The target is a universal stress protein from a Candidatus Jordarchaeia archaeon. Its binding site comprises a loop and the helix that follows, with a hydrophobic patch flanked by acidic residues at one end and basic residues toward the other.

Target sequence: MYRKIMVATDGSEHSVKAVDHAIKLCKSTGAELLAVSVVNMDAFSCMEESDRDVYCKVQNALEKRANDILNDVEKKANKENVLVKKIIQMGDPAEVVVELAKREGADLIVIGTRGLLGVKRVVLGSHAEKIVRWSSVPVLVVR

Starting 70-residue minibinder: MSQAEEFLEILRFFERKMAKYERIVKRLEKEGSPEALREAKKYKKRYEKVAVFYDAAKDIYEDYKEEENQ

Folding the sequences together gives this model.
């Protein structure tokens, strides 16, 4: 039985499916939803100082997009009478998701097979794999 | 300048940076020494990290462009 269900989302098609499943589970179990979006900061590690303004513009737009994504999740959850808490955090997606689940007392982590800030031209599913390995709570991977 | 136009310029910036890294990698792989190959791997990682921001900027650009078209 779940009381707090976390879903991680970046607005991608795969993560939207994960959100829909998480809301269904919250509705059927009475759990509250923790909706998390992680802004990946890896690109800043190779940033040249002269490029900082361009990188910051992208970061600011990503933060705004993350907020918009989570507002849409909140709207969906509210339609189903599911209590939702929204969290945006900077960092490595897998580390942030696992650490937040512990801190917030989540009983279940729901993720898509990809889309946790994984790029289409890089490794698919690497964040999901790490979350499954590192999590101390059950992980539901939605295809 | 619109938000879409601003992000198109950002896309072009990242495209130039990725092209620069590709040229560096090709040059180092042609040299072929163990040191050159290690350095090439470093620039391949830089390329991959910039590609993350390029893909994100492209998605943002497409959102802004869609908003302009209603």
């Amino acid at each position: 039985m779940y009381r707090k269900i976390m879903v991680a989302t970046d607005g991608s098609e795969h993560s939207v499916k994960a959100v829909d499943h998480a809301i269904k589970l919250c509705k059927s179990t009475g759990a509250e939803l923790l909706a998390v979006s992680v802004v990946n900061m890896d690109a800043f590690s190779c940033m040249e100082e002269s490029d900082r303004d361009v990188y910051c513009k992208v970061q600011n737009a990503l933060e705004k997009r993350a907020n918009d994504i989570l507002n849409d999740v909140e709207k969906k959850a509210n339609k189903e009478n599911v209590l939702v808490k929204k969290i945006i955090q900077m960092g490595d997606p897998a580390e942030v998701v696992v650490e937040l689940a512990k801190r917030e007392g989540a009983d279940l982590i729901v993720i898509g097979t990809r889309g946790l800030l994984g790029v289409k031209r890089v490794v698919l599913g690497s964040h999901a794999e790490k979350i499954v390995r590192w999590s101390s709570v059950p992980v539901l991977v939605v295809r | 300048m619109s938000q879409a136009e601003e992000f198109l310029e950002i896309l072009r910036f990242f495209e130039r940076k990725m092209a620069k890294y590709e040229r560096i990698v090709k040059r180092l792989e042609k040299e072929g020494s163990p040191e050159a190959l290690r350095e090439a791997k470093k620039y391949k990682k830089r390329y991959e990290k910039v590609a993350v921001f390029y893909d994100a900027a492209k998605d943002i650009y497409e959102d802004y462009k869609e908003e302009e078209n209603q």

All structures and binding outcomes described here are computed, not measured. The binder meets the site with two helices. Each variant is compared with the parent sequence, the best design up to that point, which is initially the starting design. Substitutions always refer to the binder.

## Variant 1

F7M with V50I is inferior by the score. In helix 1, Phe7 rests against target Val58 and Ala61, whereas methionine only grazes Ala61. Position 50 in helix 2 remains marginal, and binder Ala56 loses contact with target Leu62. The flexible methionine may cover this hydrophobic surface less well than a ring, although its effect is not isolated.

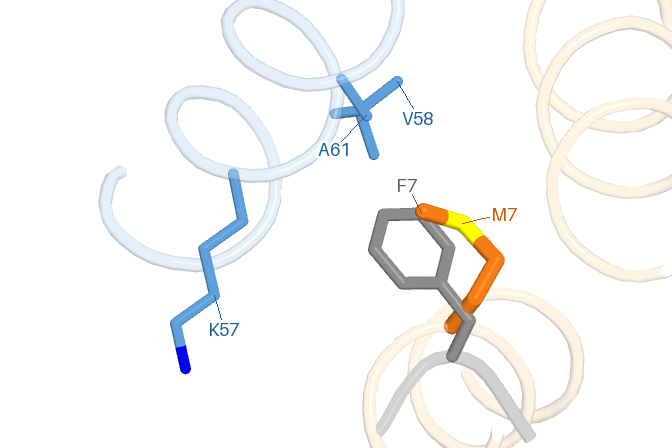
F7M near target Lys57, Val58 and Ala61, with the old side chain gray, the new one orange and target residues blue. These views use one predicted model apiece and draw its polar contacts as dashes; the text follows the consensus of the predictions, so the two can differ.

## Variant 2

Predicted binding is greatly reduced by I10Q, K17Y and D63Q, and no reliable pose emerges. In the parent sequence, Ile10 lies against target Val54 and Lys57, Lys17 forms salt bridges with target Glu48 and Asp51, and Asp63 pairs with target Arg65. Removing complementary charges at both ends of the site may be the main cost.

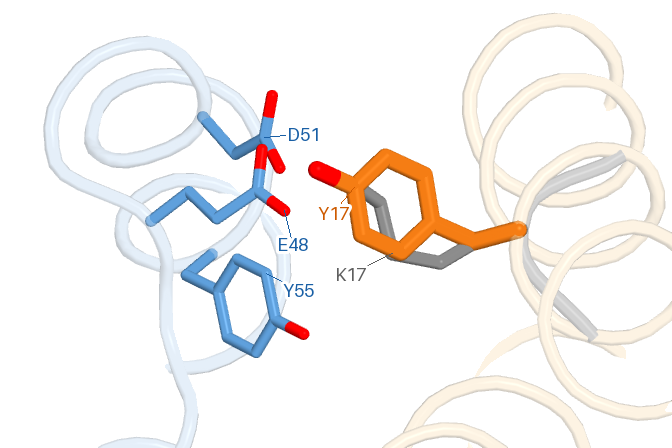
K17Y, laid onto the parent pose, with target Glu48, Asp51 and Tyr55.

## Variant 3

M18Y with I60T is predicted to be strongly deleterious, leaving the binder's placement uncertain. Met18 has no persistent target contact, while Ile60 in helix 2 covers target Ala61 and Leu62. The smaller, more polar threonine probably suits that surface poorly, though tyrosine could also disturb the binder's own packing.

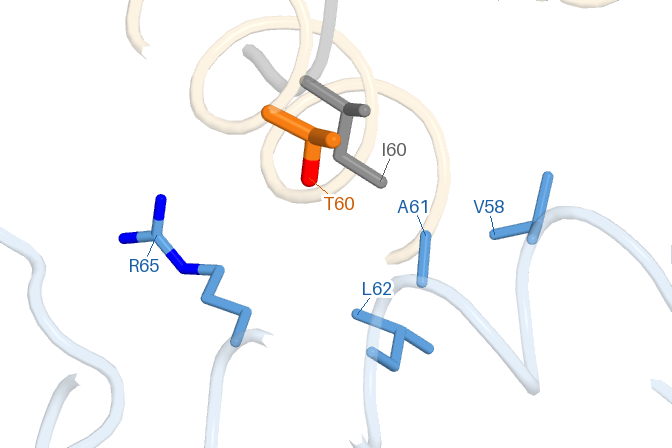
I60T with target Val58, Ala61, Leu62 and Arg65.

## Variant 4

The variant carrying V52K and D55K is far inferior by the score. Neither helix 2 position holds a stable target contact before or after, so direct contacts do not explain the result. The pose shifts, possibly in response to the added positive charge.

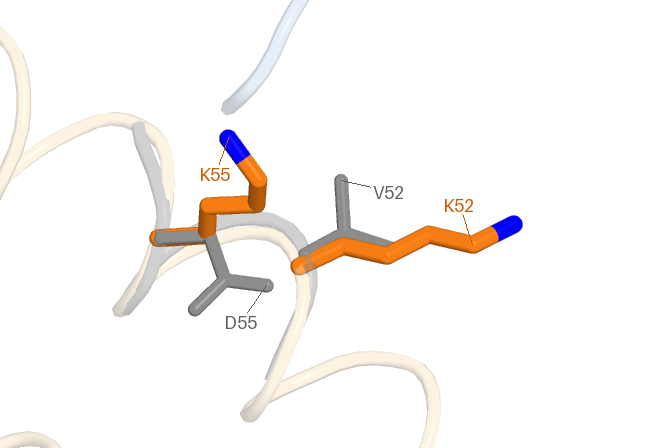
V52K and D55K, with the old binder laid onto the new pose and no target residue close enough to draw.

## Variant 5

I10T, K49S and A51V together are predicted to be neutral. Thr10 trades isoleucine's packing for a hydrogen bond to target Lys57, which loses its salt bridge with binder Glu6. Lys49 contacts target Ser45 and Cys46, whereas serine hydrogen-bonds to the backbone of target Ala43. Position 51 stays out of contact. New interactions of binder Tyr21 and Arg46 with target Glu48 may offset the losses. The parent sequence is retained.

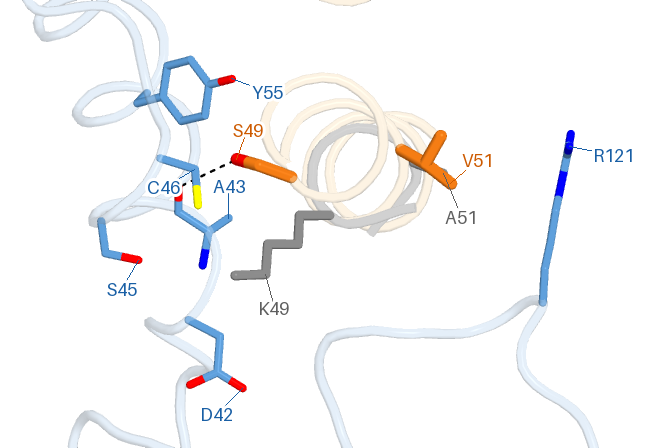
K49S and A51V with target residues including Ala43, Ser45, Cys46 and Tyr55.

## Variant 6

With R46Q and Y64Q, the binder is much less likely to bind, by the model. Gln46 lies against target Cys46 as arginine does, and Gln64 gives up only tyrosine's slight contact with target Ala61. Binder Lys17 also loses its salt bridge to target Glu48. That may contribute, but the local changes scarcely account for so large a decline.

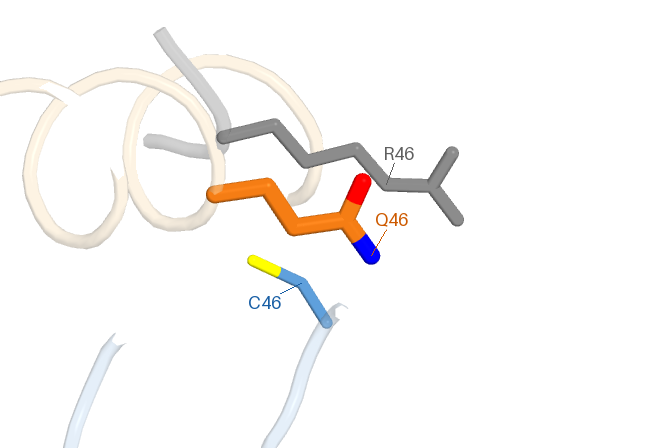
R46Q beside target Cys46.

## Variant 7

F14R with K49M greatly reduces predicted binding, and the model cannot place the binder with confidence. Phe14 in helix 1 covers target Val54, Tyr55 and Val58, where burying a charged arginine is likely to be costly. Methionine also cannot reproduce the side-chain hydrogen bond from Lys49 to target Ser45.

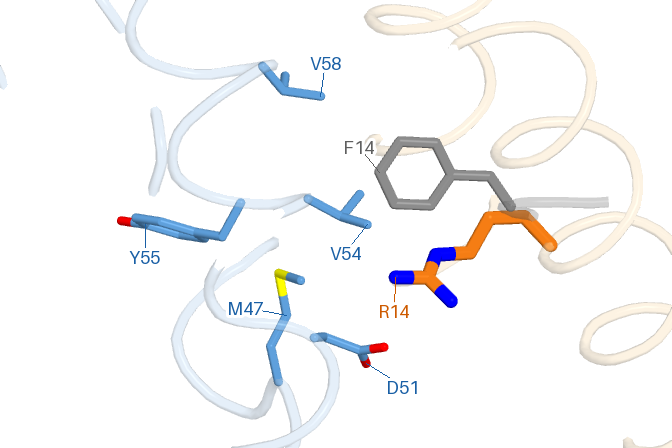
F14R with target Met47, Asp51, Val54, Tyr55 and Val58.

## Variant 8

Predicted binding is essentially unchanged by E48I, V52H and Y54E. None of these helix 2 positions engages the target consistently in either design, which plausibly explains why such different chemistry is tolerated. The substitutions are not carried forward.

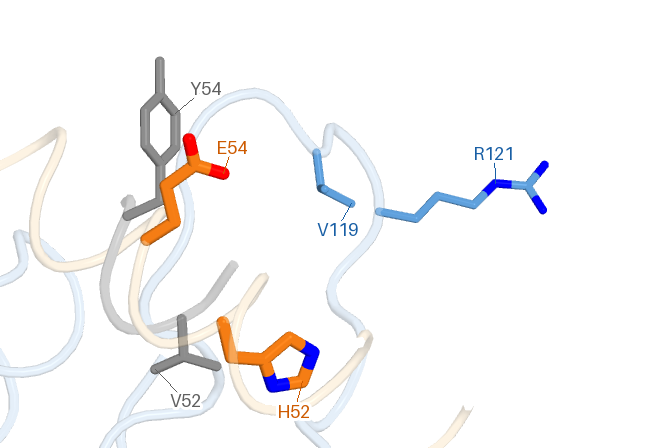
V52H and Y54E near target Val119 and Arg121.

## Variant 9

The combination of F13R, K17N and K49F is about equal to the parent sequence by the score. Phe13 packs against target Asp51 and Val54; arginine keeps the Val54 contact, forms a salt bridge with Asp51 and hydrogen-bonds to the backbone of target Ser50. Asn17 replaces lysine's salt bridges with a hydrogen bond to Asp51, so the positive charge effectively moves one helical turn. Phe49 loses the bond to target Ser45 but spreads over target Ala43, Cys46, Met47 and Tyr55. Gains and losses appear to balance, and the parent sequence stands.

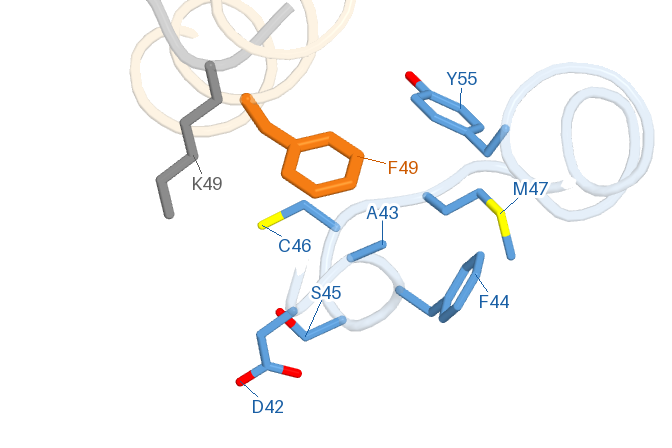
K49F with the target loop from Asp42 to Met47, and Tyr55.

## Variant 10

V50A, F53Y and Y64A are jointly predicted to be highly deleterious, yielding no dependable pose. Val50 and Tyr64 only brush the target, but Phe53 in helix 2 nestles among target Ala43, Phe44, Tyr55 and Val58. An added hydroxyl may be hard to accommodate there, although the two alanines could also weaken the binder's packing.

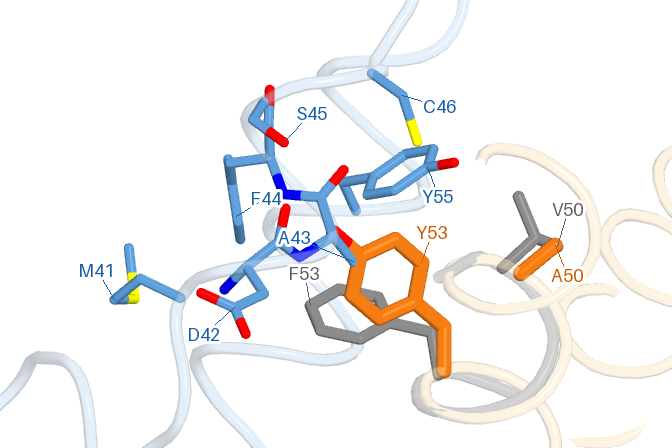
F53Y and V50A, laid onto the parent pose, with target Met41 to Cys46 and Tyr55.

## Variant 11

Y54R, D55P and I60L make the binder far less likely to bind, by the model, and its position is unresolved. Tyr54 and Asp55 have no lasting target contacts, and leucine preserves the hydrophobic character of Ile60, which faces target Ala61 and Leu62. Proline is the likeliest cause, since it lacks a backbone amide hydrogen and tends to break a helix.

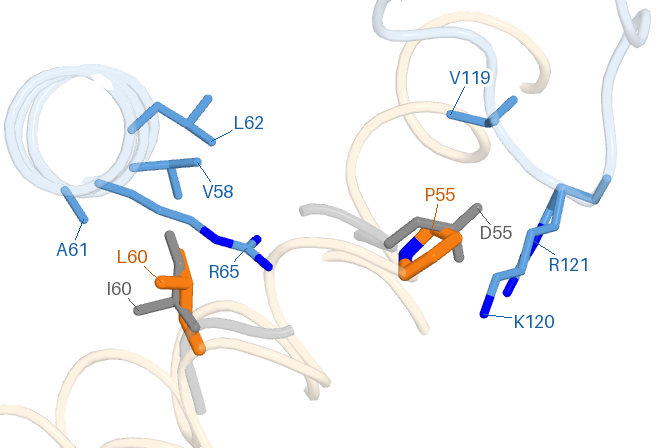
I60L and D55P, laid onto the parent pose, with target residues including Ala61, Leu62, Arg65 and Lys120.

## Variant 12

F53W with D59N is markedly inferior by the score. Tryptophan keeps target Ala43 and Phe44 but leaves Tyr55 and Val58 for Asn40 and Leu117. Asn59 loses aspartate's salt bridge to target Arg65 and only skims target Leu116. The binder shifts, and helix 1 loses contacts with target Val54, Lys57 and Val58. The larger ring may not fit the space that phenylalanine occupies.

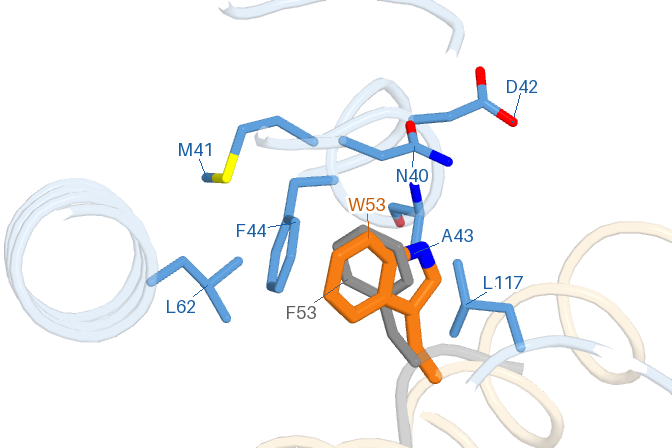
F53W, with the old binder laid onto the new pose, near target residues including Asn40, Ala43, Phe44 and Leu117.

## Variant 13

Predicted binding is sharply reduced by K17F, A51F and V52F, with no trustworthy complex. Phenylalanine at position 17 cannot pair with target Glu48 and Asp51 as lysine does, and an aromatic ring probably suits these carboxylates poorly. Ala51 and Val52 make no regular target contact, but added bulk there may contribute.

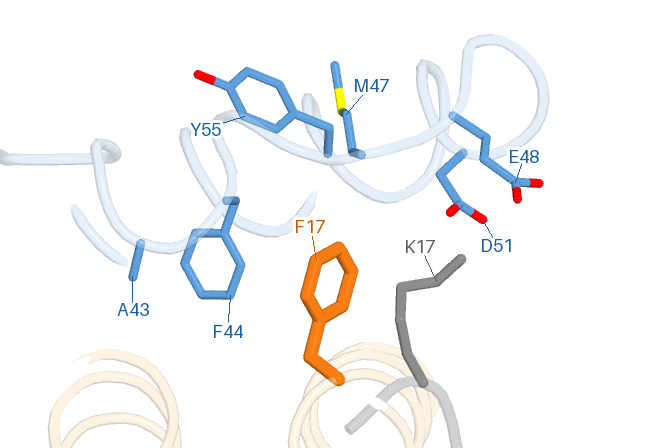
K17F with target residues including Glu48, Asp51 and Tyr55.

## Variant 14

K17E with D55L is predicted to be severely deleterious and gives no well-defined pose. Position 55 is outside the parent's contacts, whereas Glu17 would present a negative charge to target Glu48 and Asp51. Turning attraction into repulsion is the most plausible explanation.

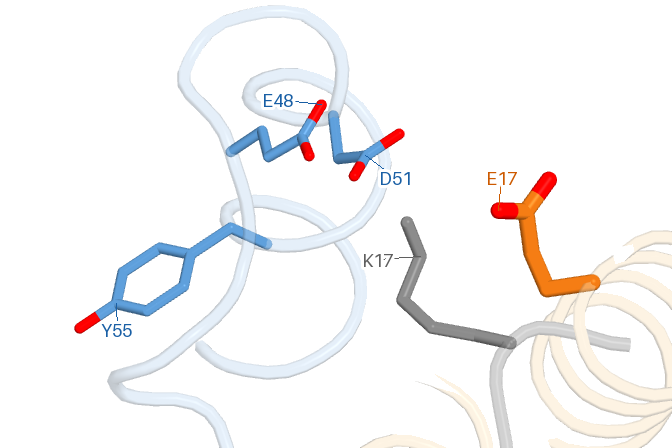
K17E with target Glu48, Asp51 and Tyr55.

## Variant 15

R46L, V52K and D59S together are superior by the score. Leu46 loses arginine's steady contact with target Cys46, while Lys52 now just reaches target Met41. Ser59 exchanges aspartate's salt bridge with target Arg65 for hydrogen bonds to that residue, including a backbone bond. Binder Phe53 trades target Phe44 for Met41, and binder Ile60 gains contact with Arg65.

The binder may sit more favorably, but no single substitution can be credited. Because V52K also occurs in variant 4, that decline probably reflects D55K or the two lysines together. This variant becomes the parent sequence.

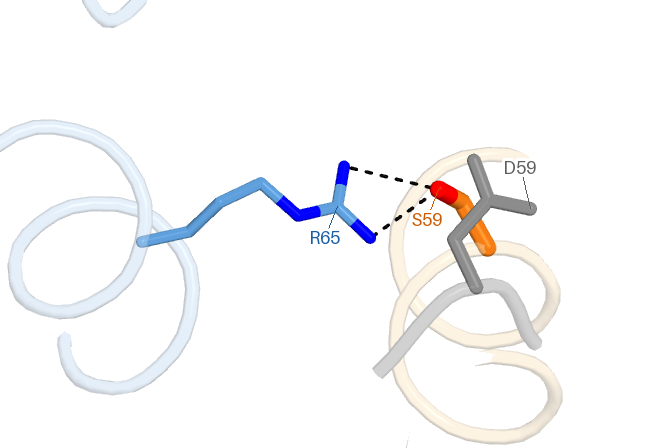
D59S beside target Arg65.

## Variant 16

Predicted binding is improved by V50A with I60L. Like valine, Ala50 only brushes target Tyr55, and Leu60 covers the same target Ala61, Leu62 and Arg65 as isoleucine. Binder Ser59 loses its backbone bond to Arg65, but helix 1 gains contacts: Lys17 packs against target Asp51, while Lys20 forms a salt bridge and Tyr21 a hydrogen bond with target Glu48.

Subtle repacking may bring helix 1 closer to the acidic patch. The result also suggests that the accompanying substitutions account for variants 10 and 11, although the parent differs. Both substitutions are carried into the new parent sequence.

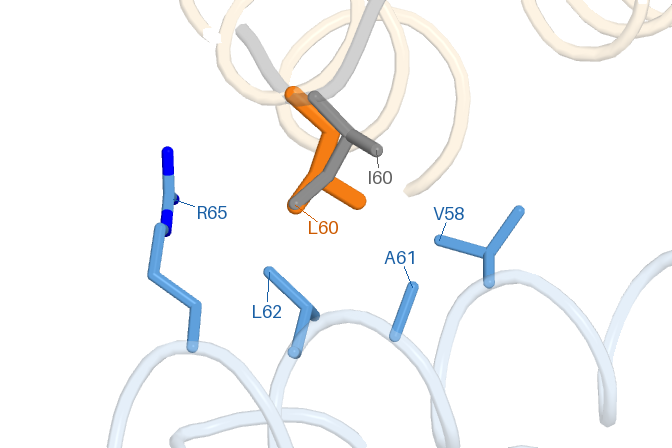
I60L with target Val58, Ala61, Leu62 and Arg65.

## Variant 17

With F13T and L60Y, the design is far less likely to bind, by the model. Thr13 keeps target Val54 but loses phenylalanine's contact with target Asp51. Tyr60 leaves target Ala61 and Arg65 and lies against target Phe44 and Leu62 in a different pose. Its ring may be too bulky for the surface that leucine covers.

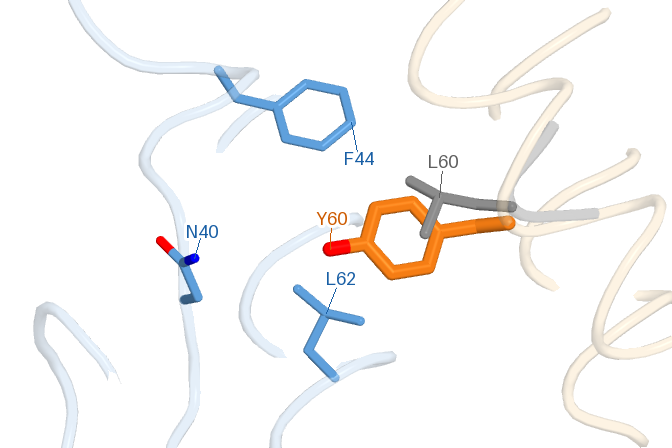
L60Y, with the old binder laid onto the new pose, near target Asn40, Phe44 and Leu62.

## Variant 18

F13M, F53H and L60W are together far inferior by the score. The pose changes, and Met13 moves off target Asp51 to contact Asp53, Val54 and Lys57. His53 abandons phenylalanine's partners, including target Met41, Tyr55 and Val58, for Phe44 and Met47. Trp60, like tyrosine, ends up against target Phe44 and Leu62. Polarity at position 53 and bulk at position 60 may both disfavor the original arrangement.

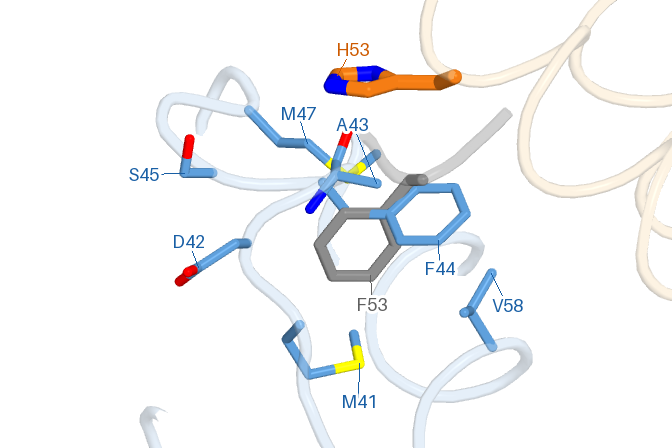
F53H with target Met41 to Ser45, Met47 and Val58.

## Variant 19

F13M with K45R is predicted to be deleterious. Met13 retains target Val54 but not Asp51, and Arg45 loses lysine's faint contact with target Cys46. Nearby, binder Phe14 loses target Val58 and binder Lys17 no longer packs against Asp51. Position 13 may need to engage both Asp51 and Val54, as phenylalanine and arginine do, although K45R could share responsibility. The parent sequence is kept.

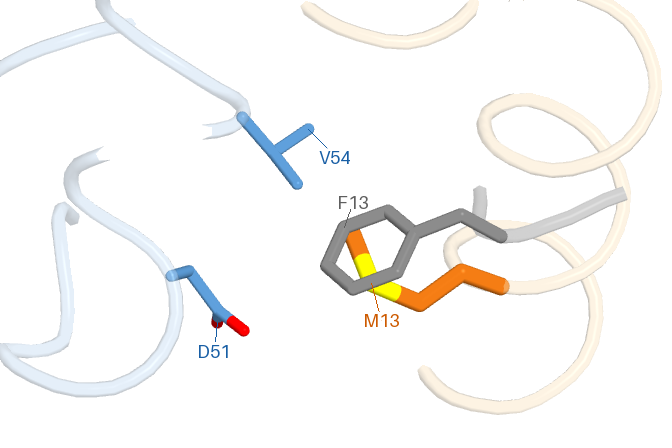
F13M with target Asp51 and Val54.

## Final design and interface preferences

The best design is variant 16, which carries R46L, V50A, V52K, D59S and I60L. It is far superior to the starting design by the score, and its interface is predicted with confidence.

Final sequence: MSQAEEFLEILRFFERKMAKYERIVKRLEKEGSPEALREAKKYKKLYEKAAKFYDAAKSLYEDYKEEENQ

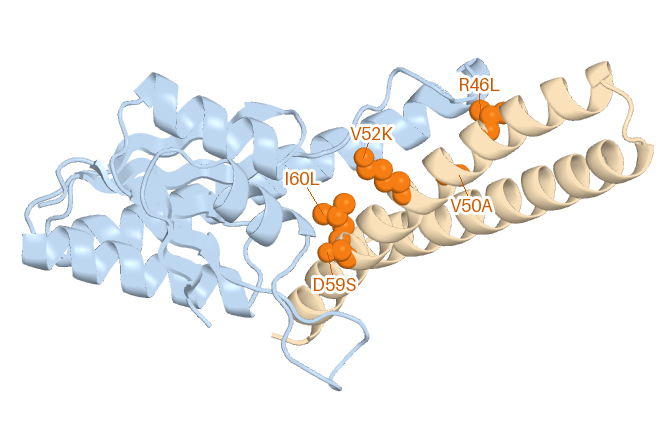
The final complex, with the target pale blue, the binder pale orange and side chains that differ from the start as orange spheres.

Because the substitutions occur in groups, preferences at individual positions are inferences. The predictions favor a hydrophobic center, with binder Phe7, Ile10, Phe13 and Phe14 along the target helix around Val54, Tyr55 and Val58. Binder Phe53 spans the target loop and helix, and tyrosine, tryptophan and histidine there all accompany large declines. Position 60 suits leucine or isoleucine against target Ala61 and Leu62, rather than threonine or a large aromatic.

At the edges, the predictions favor positive charge and hydrogen-bond donors facing target Glu48 and Asp51, supplied by binder Lys17, Lys20 and Tyr21. Asn17 is tolerated in a variant that also supplies Arg13. Binder Glu6 pairs with target Lys57, and binder Ser59 and Asp63 engage target Arg65. In the final model, binder Leu46, Lys49 and Lys52 also contact the target loop, although position 49 tolerates varied chemistry. The predictions argue against acidic or aromatic residues at position 17, charge at position 14 and proline within helix 2.